# Minibinder variants against a gamma carbonic anhydrase family protein

The target is a gamma carbonic anhydrase family protein from Bacillales.

Target sequence: MEVIIIGIYRLNEFEPQIHPSAYIAPGAQIIGNVQINAGATIWFNAVLRGDNEKLTIDEGANVQDGAVVHADPGYPAHIGKNVTIGHNCVIHGCTIEEGAVIGMNATVLNGALVKKQAFIAAGALVSEQKEIEEKMLAAGIPAKPLKPLNADLLKRAKEGADFYRNNGKRFRENGIVQADGKIGQNV

Starting binder sequence: GPSPKSRALQRRFKAELRRLGDEAAAAQARGEDVNNLDLYNAISLEFEITAAALDHEFVDDDYDVVAEIFDAIDAFFEGDPDAIDRFLAS

Folding the sequences together gives this model.
């Protein structure tokens, strides 16, 4: 039996559903009930474990290096369109709406709702059930919304998400893919 | 006034902001692209590291200082080159 180092695993009846245009970096681990939509990018050593609830990575979202997405029963995880999940984040059973940015090393817990275009500063802790209002900068331990983002910062966040989508294309074009070439069974 | 832990936390925040502000100004003088989000991320990691080292959760006064730091960062990038220095001098 050959050793398959592709990082994409069925669990019982659940097989990850990965759009062909998504980029999955080597070392990423994707298990079970996970849906990854068009243009999404999953970076090195990220772990998406859909063993308790569905995890959705919507169009154009980026899940950066070493980030962990998991969920407890009753708390599906939804990472919305063009969301940025920074390096080493823990995203656990929560909803992160379109265009939001989760700064590197931040943690977002069960039932939290990070609304559209909010920015969670690096290292912050978004407590269970906490809502972070649209277009707000939140920071601290625990995180608290502190001030609205101005138009320039909202534009820069959008550009950052676009950068990751394009960078996924660049990495694929340079042959940086899973060792056996399989990504989502349909790549 | 603020507790000893809050004072220690806020002192460390301001020290890091001084370092980041100096680096940002130098980068701009070199024509490098640096922005508010870069500083937000760097200073916010210092918030986490220091709070953990002090076994301290933020209280209202700490959040107020953080908001003021972010305001100073914004003013700096909006064309006020002295904003960070002025905040730190206050």
């Amino acid at each position: 039996m050959e050793v398959i180092i592709i990082g994409i695993y069925r669990l019982n009846e659940f097989e990850p559903q990965i759009h062909p245009s998504a980029y999955i970096a080597p070392g990423a681990q994707i298990i079970g009930n996970v849906q990854i939509n068009a243009g999404a990018t999953i970076w090195f050593n990220a772990v998406l474990r859909g063993d308790n609830e569905k995890l959705t990575i919507d169009e154009g979202a980026n899940v950066q290096d070493g980030a962990v997405v998991h969920a407890d029963p009753g708390y599906p995880a939804h990472i919305g369109k063009n969301v940025t999940i920074g390096h080493n984040c823990v995203i656990h059973g929560c909803t992160i709406e379109e265009g939001a940015v989760i700064g590197m090393n931040a943690t977002v817990l069960n039932g939290a709702l990070v609304k559209k275009q909010a920015f969670i500063a690096a290292g912050a802790l978004v407590s269970e059930q906490k809502e972070i209002e649209e277009k707000m900068l939140a920071a601290g331990i625990p995180a608290k919304p502190l001030k609205p983002l101005n138009a320039d910062l909202l534009k820069r966040a959008k550009e950052g998400a676009d950068f990751y989508r394009n960078n996924g294309k660049r990495f694929r074009e340079n042959g940086i893919v899973q060792a056996d070439g399989k990504i989502g069974q349909n790549v | 006034g603020p507790s000893p832990k809050s004072r220690a936390l806020q002192r460390r925040f301001k020290a890091e902001l001084r370092r980041l502000g100096d680096e940002a100004a130098a980068a701009q003088a070199r024509g490098e692209d640096v922005n508010n989000l870069d500083l937000y991320n760097a200073i916010s990691l210092e918030f986490e590291i220091t709070a953990a080292a002090l076994d301290h959760e933020f209280v209202d006064d700490d959040y107020d200082v953080v908001a003021e730091i972010f305001d100073a960062i914004d003013a700096f990038f909006e064309g006020d080159p002295d904003a960070i220095d002025r905040f730190l001098a206050s």

Every structure and every effect on binding described here is computed, not measured.

## Helices 2 and 3 on the target surface

The first variant carries Y40->I/E48->Q in binder helix 2, and predicted affinity rises sharply. Y40 lies against target L137 and L153, whereas I40 keeps only L137. Q48 trades the glutamate's hydrogen bond with target N105 for one with the backbone of target G123, staying against target I141. Binder F47 gains contact with target A139 and I141, while binder D33 loses its salt bridge to target R156. Removing a charge beside a nonpolar surface may help, but the two changes cannot be separated. This variant becomes the parent sequence, the best so far and the basis for comparison.

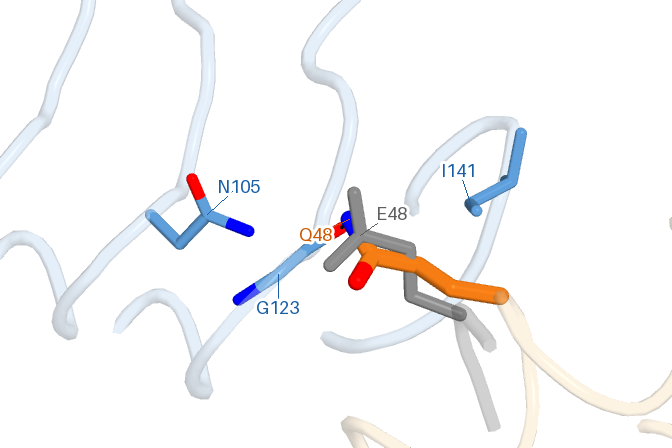
E48->Q with target N105, G123 and I141; close-ups show the old side chain in gray, the new in orange and target residues in blue. In every panel, a dashed line is a polar contact in that particular model; the text counts only contacts that most of the models share.

With Y63->M/A67->I in helix 3, the binder is far less likely to bind, by the model. In the parent sequence, Y63 hydrogen-bonds to the backbone of target I141 and P142 and rests on target K144 and L146, while A67 only grazes that leucine. The variant cannot be placed reliably on the target. Lost tyrosine contacts or crowding by isoleucine could be responsible, and neither change is kept.

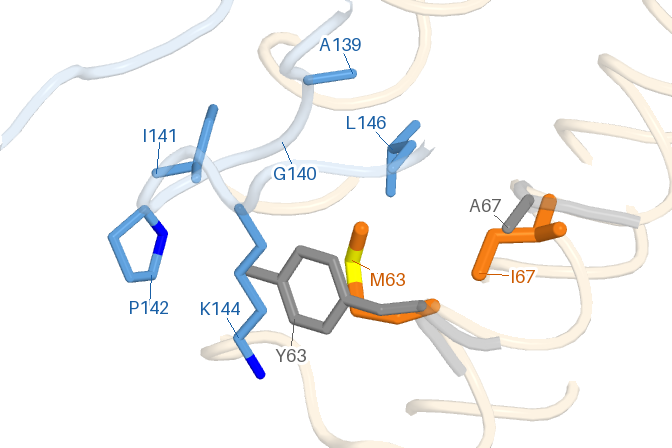
Y63->M/A67->I with target I141, P142, K144 and L146.

N36->H/L45->F, in helix 2, leaves predicted affinity about level. H36 retains target L153 and adds a hydrogen bond to target D152, and F45 reaches target N105 as well as A122. Binder D33 and V34 both engage target R156. However, binder F47 leaves target A139 and I141, and binder Q48 loses its bond to target G123. Gains and losses may cancel, and the parent sequence stands.

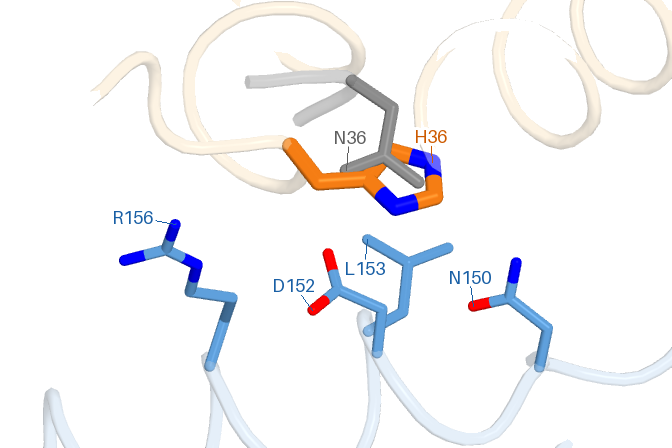
N36->H beside target D152, L153 and R156.

S44->A/Q48->N shortens two side chains of helix 2, and predicted affinity falls steeply. S44 sits against target A121 and hydrogen-bonds to the backbone of target A122; alanine has no hydroxyl and hardly reaches either. N48 preserves the glutamine's contacts with target G123 and I141. Binder F58 gains target G140 as binder F47 loses target I141. The missing serine bond is a plausible cause, though not an isolated one. The pair is dropped.

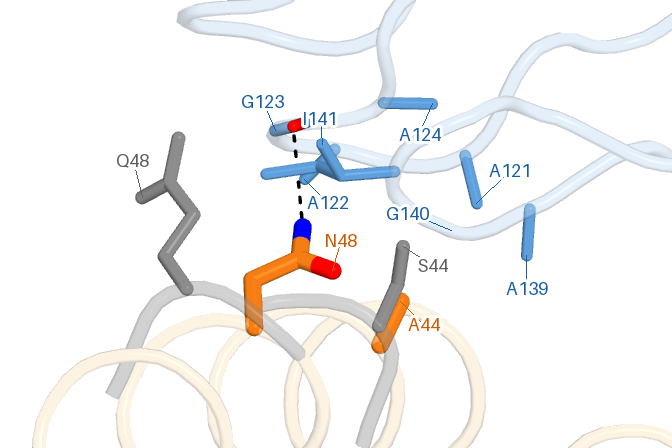
S44->A/Q48->N with target A121, A122, G123 and I141.

F13->L/N36->P is predicted to be helpful. Position 13, in binder helix 1, has no consistent target contact with either side chain. At the start of helix 2, P36 keeps the asparagine's contact with target L153 and adds target R156, which also forms a salt bridge with binder D33 and a hydrogen bond with the backbone of binder V34. Binder N41 gains target F119, while binder F47 loses target A139 and I141.

Proline often suits a helix's first turn and may steady this region. Yet the same D33 and V34 bonds accompany N36->H/L45->F without benefit, and L13 could contribute through the binder's own fold. Both changes enter the parent sequence.

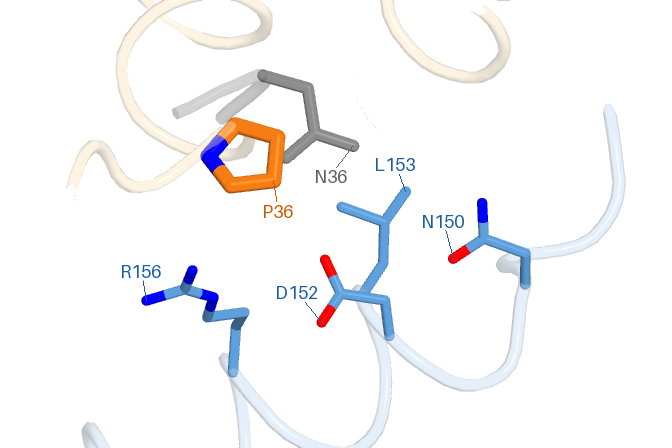
N36->P near target D152, L153 and R156.

## The target's loops and neighboring strands

Predicted affinity rises with F58->L, in the binder loop before helix 3. Phenylalanine lies against target G140 and I141, whereas leucine only brushes them, and binder Q48 loses a hydrogen bond to the backbone of target A122. These contacts do not explain the improvement. L58 is carried forward.

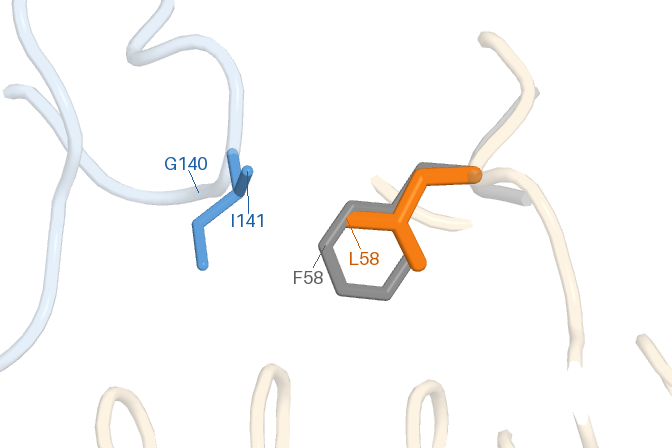
F58->L next to target G140 and I141.

S44->M, in the middle of helix 2, is predicted to be very harmful. Methionine keeps target A121 and extends to target A139, but gives up the hydrogen bond to the backbone of target A122. Binder V66 also comes away from target L146, so the extra bulk may wedge the surfaces apart. Both the alanine and methionine variants lack the hydroxyl, suggesting that this bond matters. Serine stays.

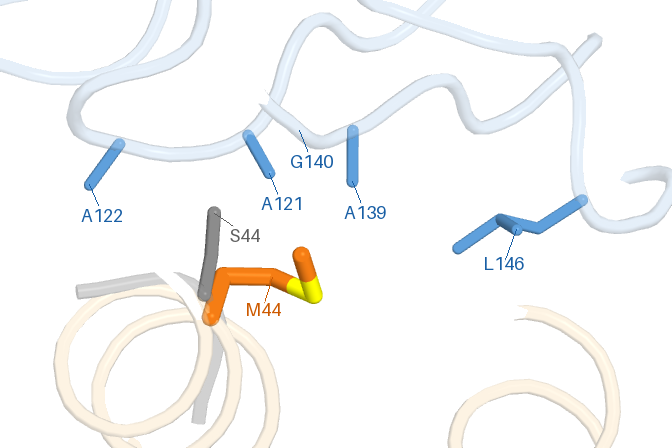
S44->M among target A121, A122, A139 and L146.

By the model, F70->A in helix 3 makes the design much less likely to bind. The phenyl ring covers a nonpolar patch formed by target L137, A139 and L146. No dependable bound arrangement emerges with alanine, whose methyl group is probably too small to bury that patch. The parent sequence keeps F70.

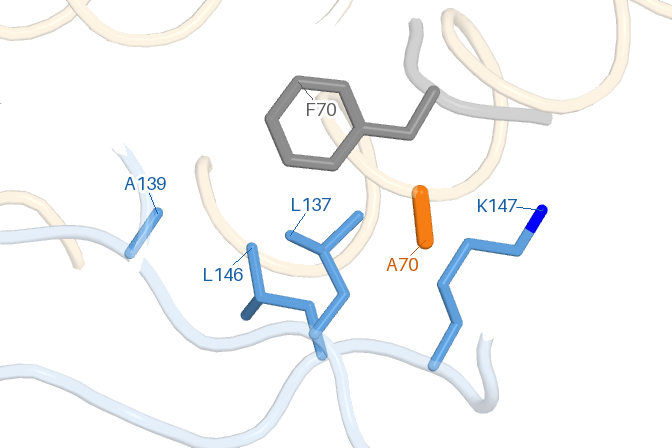
F70->A, laid onto the parent sequence's pose, with target L137, A139 and L146.

One turn farther along helix 3, D74->E is predicted to be harmless, with no real gain. Both acids form a salt bridge with target K147, and the longer glutamate also touches target N150 and L153. Charge appears to matter more than reach here. The change is not adopted.

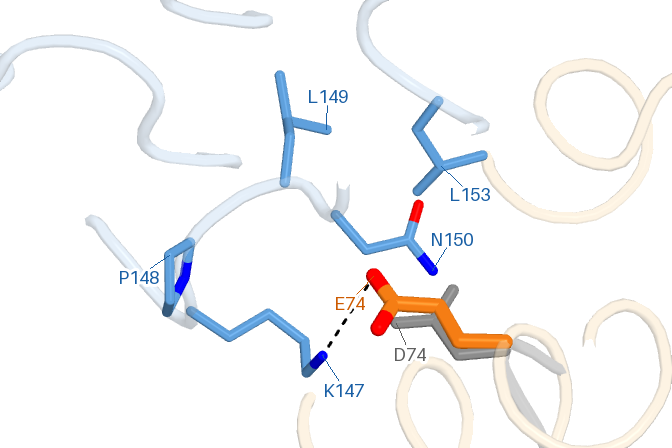
D74->E with target K147, N150 and L153.

For D33->E/N41->L, predicted affinity falls a long way. In the loop before helix 2, E33 preserves the salt bridge to target R156, and binder N35 gains a hydrogen bond to that arginine. Within the helix, N41 rests on target F119 and A122 and bonds to the latter's backbone; leucine exchanges all of this for contact with target M104. That loss is the likelier cause, although the changes come together. Both are discarded.

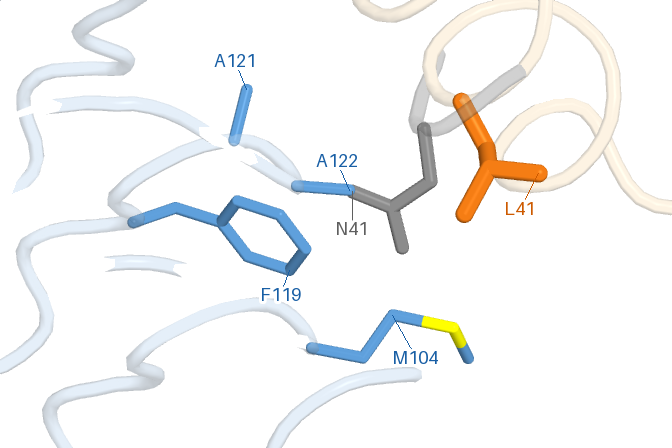
N41->L with target M104, F119 and A122.

Q48->V, in helix 2, makes the design more likely to bind, by the model. In the current parent sequence, Q48 touches target G123 and I141 but no longer hydrogen-bonds to the target. Valine keeps both contacts and adds target G140. Glycines allow a close approach, and a compact nonpolar side chain plausibly fits there better than an amide without a partner. V48 joins the parent sequence.

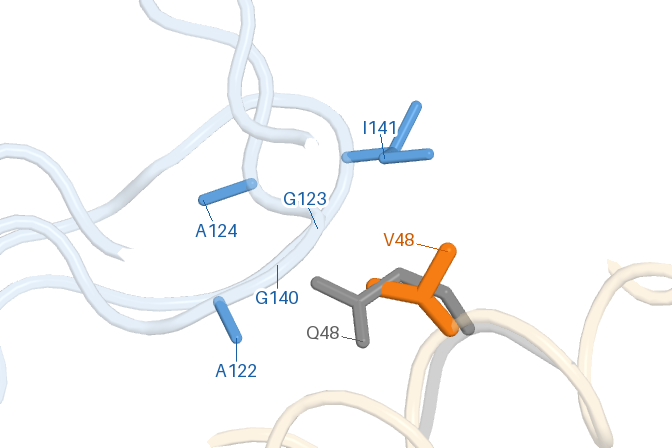
Q48->V against target G123, G140 and I141.

## Around target K144 and K147

N35->S/Y63->R is predicted to be harmful. In the loop before helix 2, S35 keeps little of the asparagine's contact with target R156. Binder V34 loses its bond to that arginine and binder L37 loses target A157, though binder L58 gains target G140. In helix 3, R63 still lies along target K144 and L146 and bonds to the backbone of target P142, but it loses the bond to target I141 and brings a positive charge close to the lysine. Either site could account for the decline, and the parent sequence is unchanged.

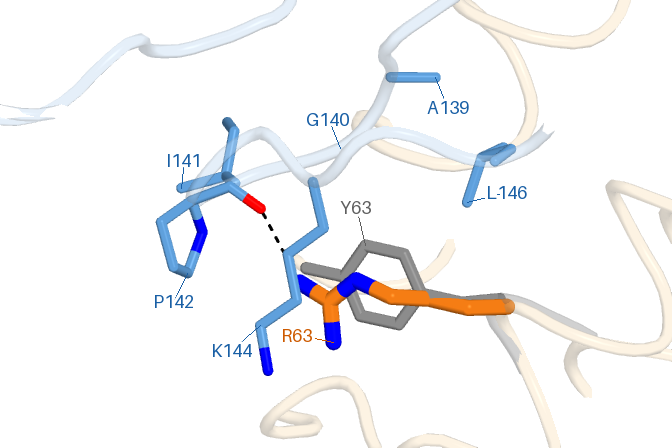
Y63->R with target I141, P142, K144 and L146.

Predicted affinity hardly moves with I69->M/D74->E in helix 3. Neither isoleucine nor methionine at position 69 contacts the target consistently. E74 maintains the aspartate's salt bridge to target K147 and adds contact with target N150, apparently to little effect. Neither change is retained.

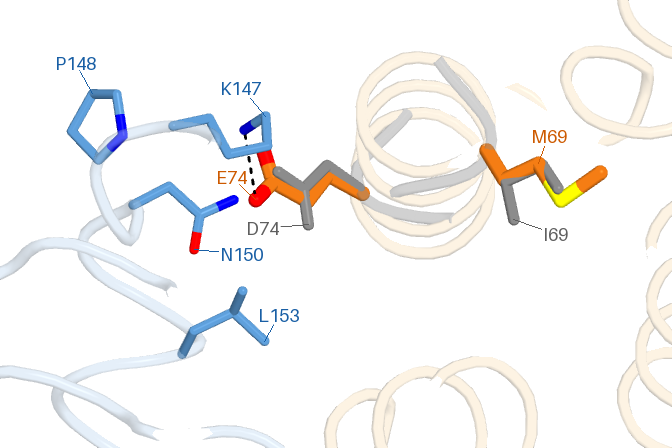
I69->M/D74->E with target K147 and N150.

F47->H/Y63->E alters helices 2 and 3, and predicted affinity falls sharply. F47 rests on target G140, which histidine scarcely reaches. E63 forms a salt bridge with target K144 but loses the tyrosine's contact with target L146 and its bonds to the backbone of target I141 and P142. Methionine, arginine and glutamate at position 63 all occur in poorer variants, suggesting that tyrosine's combination of ring and hydroxyl is hard to replace, although each comes with a second change. This pair is also set aside.

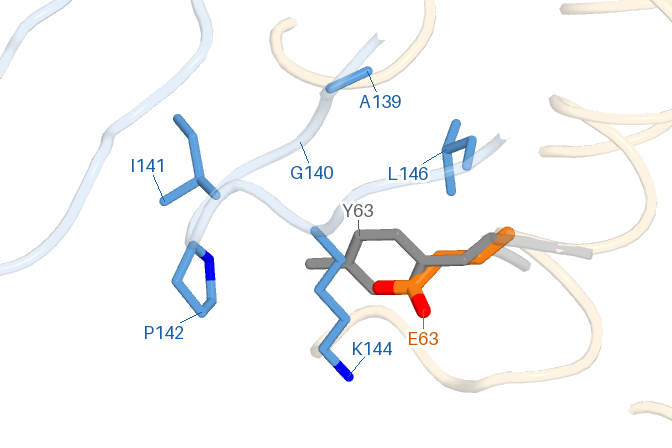
Y63->E with target I141, P142, K144 and L146.

## The target's A122 loop and polar edge

N41->D, in helix 2, is predicted to be neutral. Like asparagine, aspartate lies against target F119 and A122 and hydrogen-bonds to the latter's backbone. Taken with the leucine variant, this suggests that a short polar side chain suits the site, charged or not. The parent sequence keeps N41.

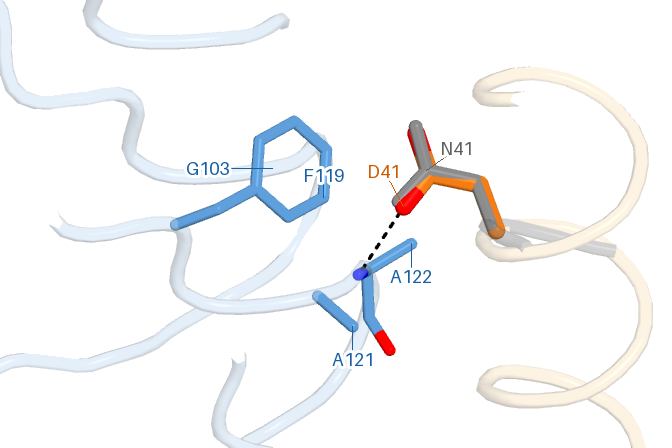
N41->D beside target F119, A121 and A122.

With L45->V, one turn along helix 2, the design is about as likely to bind, by the model. Leucine rests on target A122, while the shorter valine only skims it. The variant containing F45 is also level, so this contact probably contributes little. L45 remains.

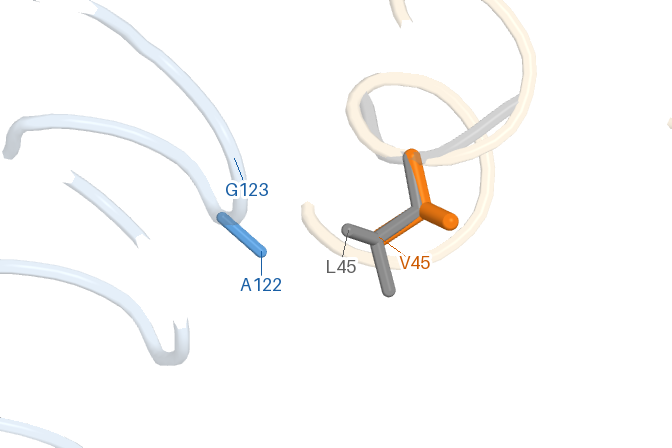
L45->V near target A122 and G123.

D74->E, now alone on the parent sequence containing V48, leaves predicted affinity essentially unchanged. The salt bridge from helix 3 to target K147 persists, and glutamate adds packing and a hydrogen bond with target N150. Competition from water and the cost of ordering a longer side chain may offset that bond. D74 stays.

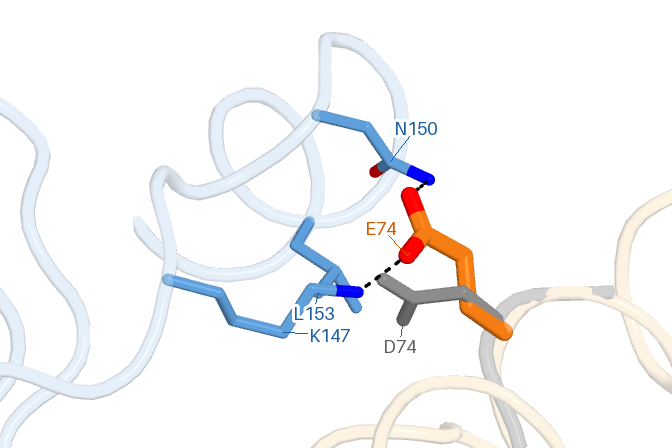
D74->E alongside target K147, N150 and L153.

## The whole interface

The best design overall carries F13->L/N36->P/Y40->I/E48->V/F58->L, and its predicted affinity is far above that of the starting binder.

Final binder sequence: GPSPKSRALQRRLKAELRRLGDEAAAAQARGEDVNPLDLINAISLEFVITAAALDHELVDDDYDVVAEIFDAIDAFFEGDPDAIDRFLAS

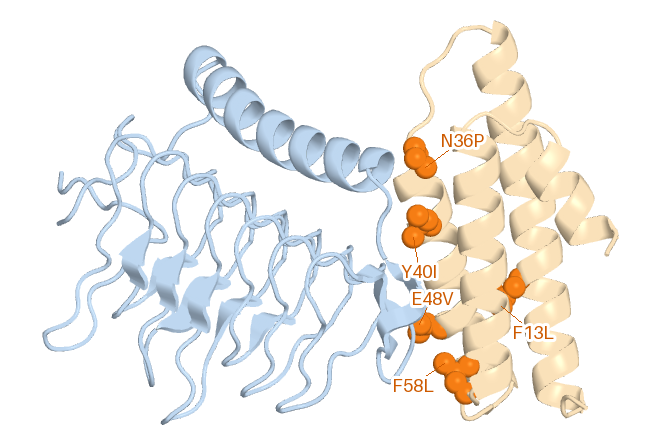
The final complex, with the target in pale blue, the binder in pale orange and the side chains that differ from the start as orange spheres.

The predictions favor short polar side chains where helix 2 meets the backbone of target A122: serine at binder position 44, and asparagine or aspartate at 41. Around them, they favor nonpolar packing, with binder V48 against target G123, G140 and I141, and a large ring at binder position 70 over target L137 and L146. Leucine is preferred to phenylalanine at binder position 58, for reasons the contacts leave open.

Binder Y63, which combines packing with bonds to the target backbone, also appears important, and P36 and I40 suit the surface around target L153. Support for these three comes only from paired changes. At the edges, the modelled complex pairs binder D33 with target R156, binder D60 with target K144, and binder D71 and D74 with target K147. Either acid serves at binder position 74, and position 45 tolerates a smaller side chain.

The predictions argue most directly against replacing binder S44 with a bulky nonpolar residue or stripping the ring from binder F70. More tentatively, they disfavor leucine at binder position 41 and any of the tested replacements for Y63, even one that gains a salt bridge.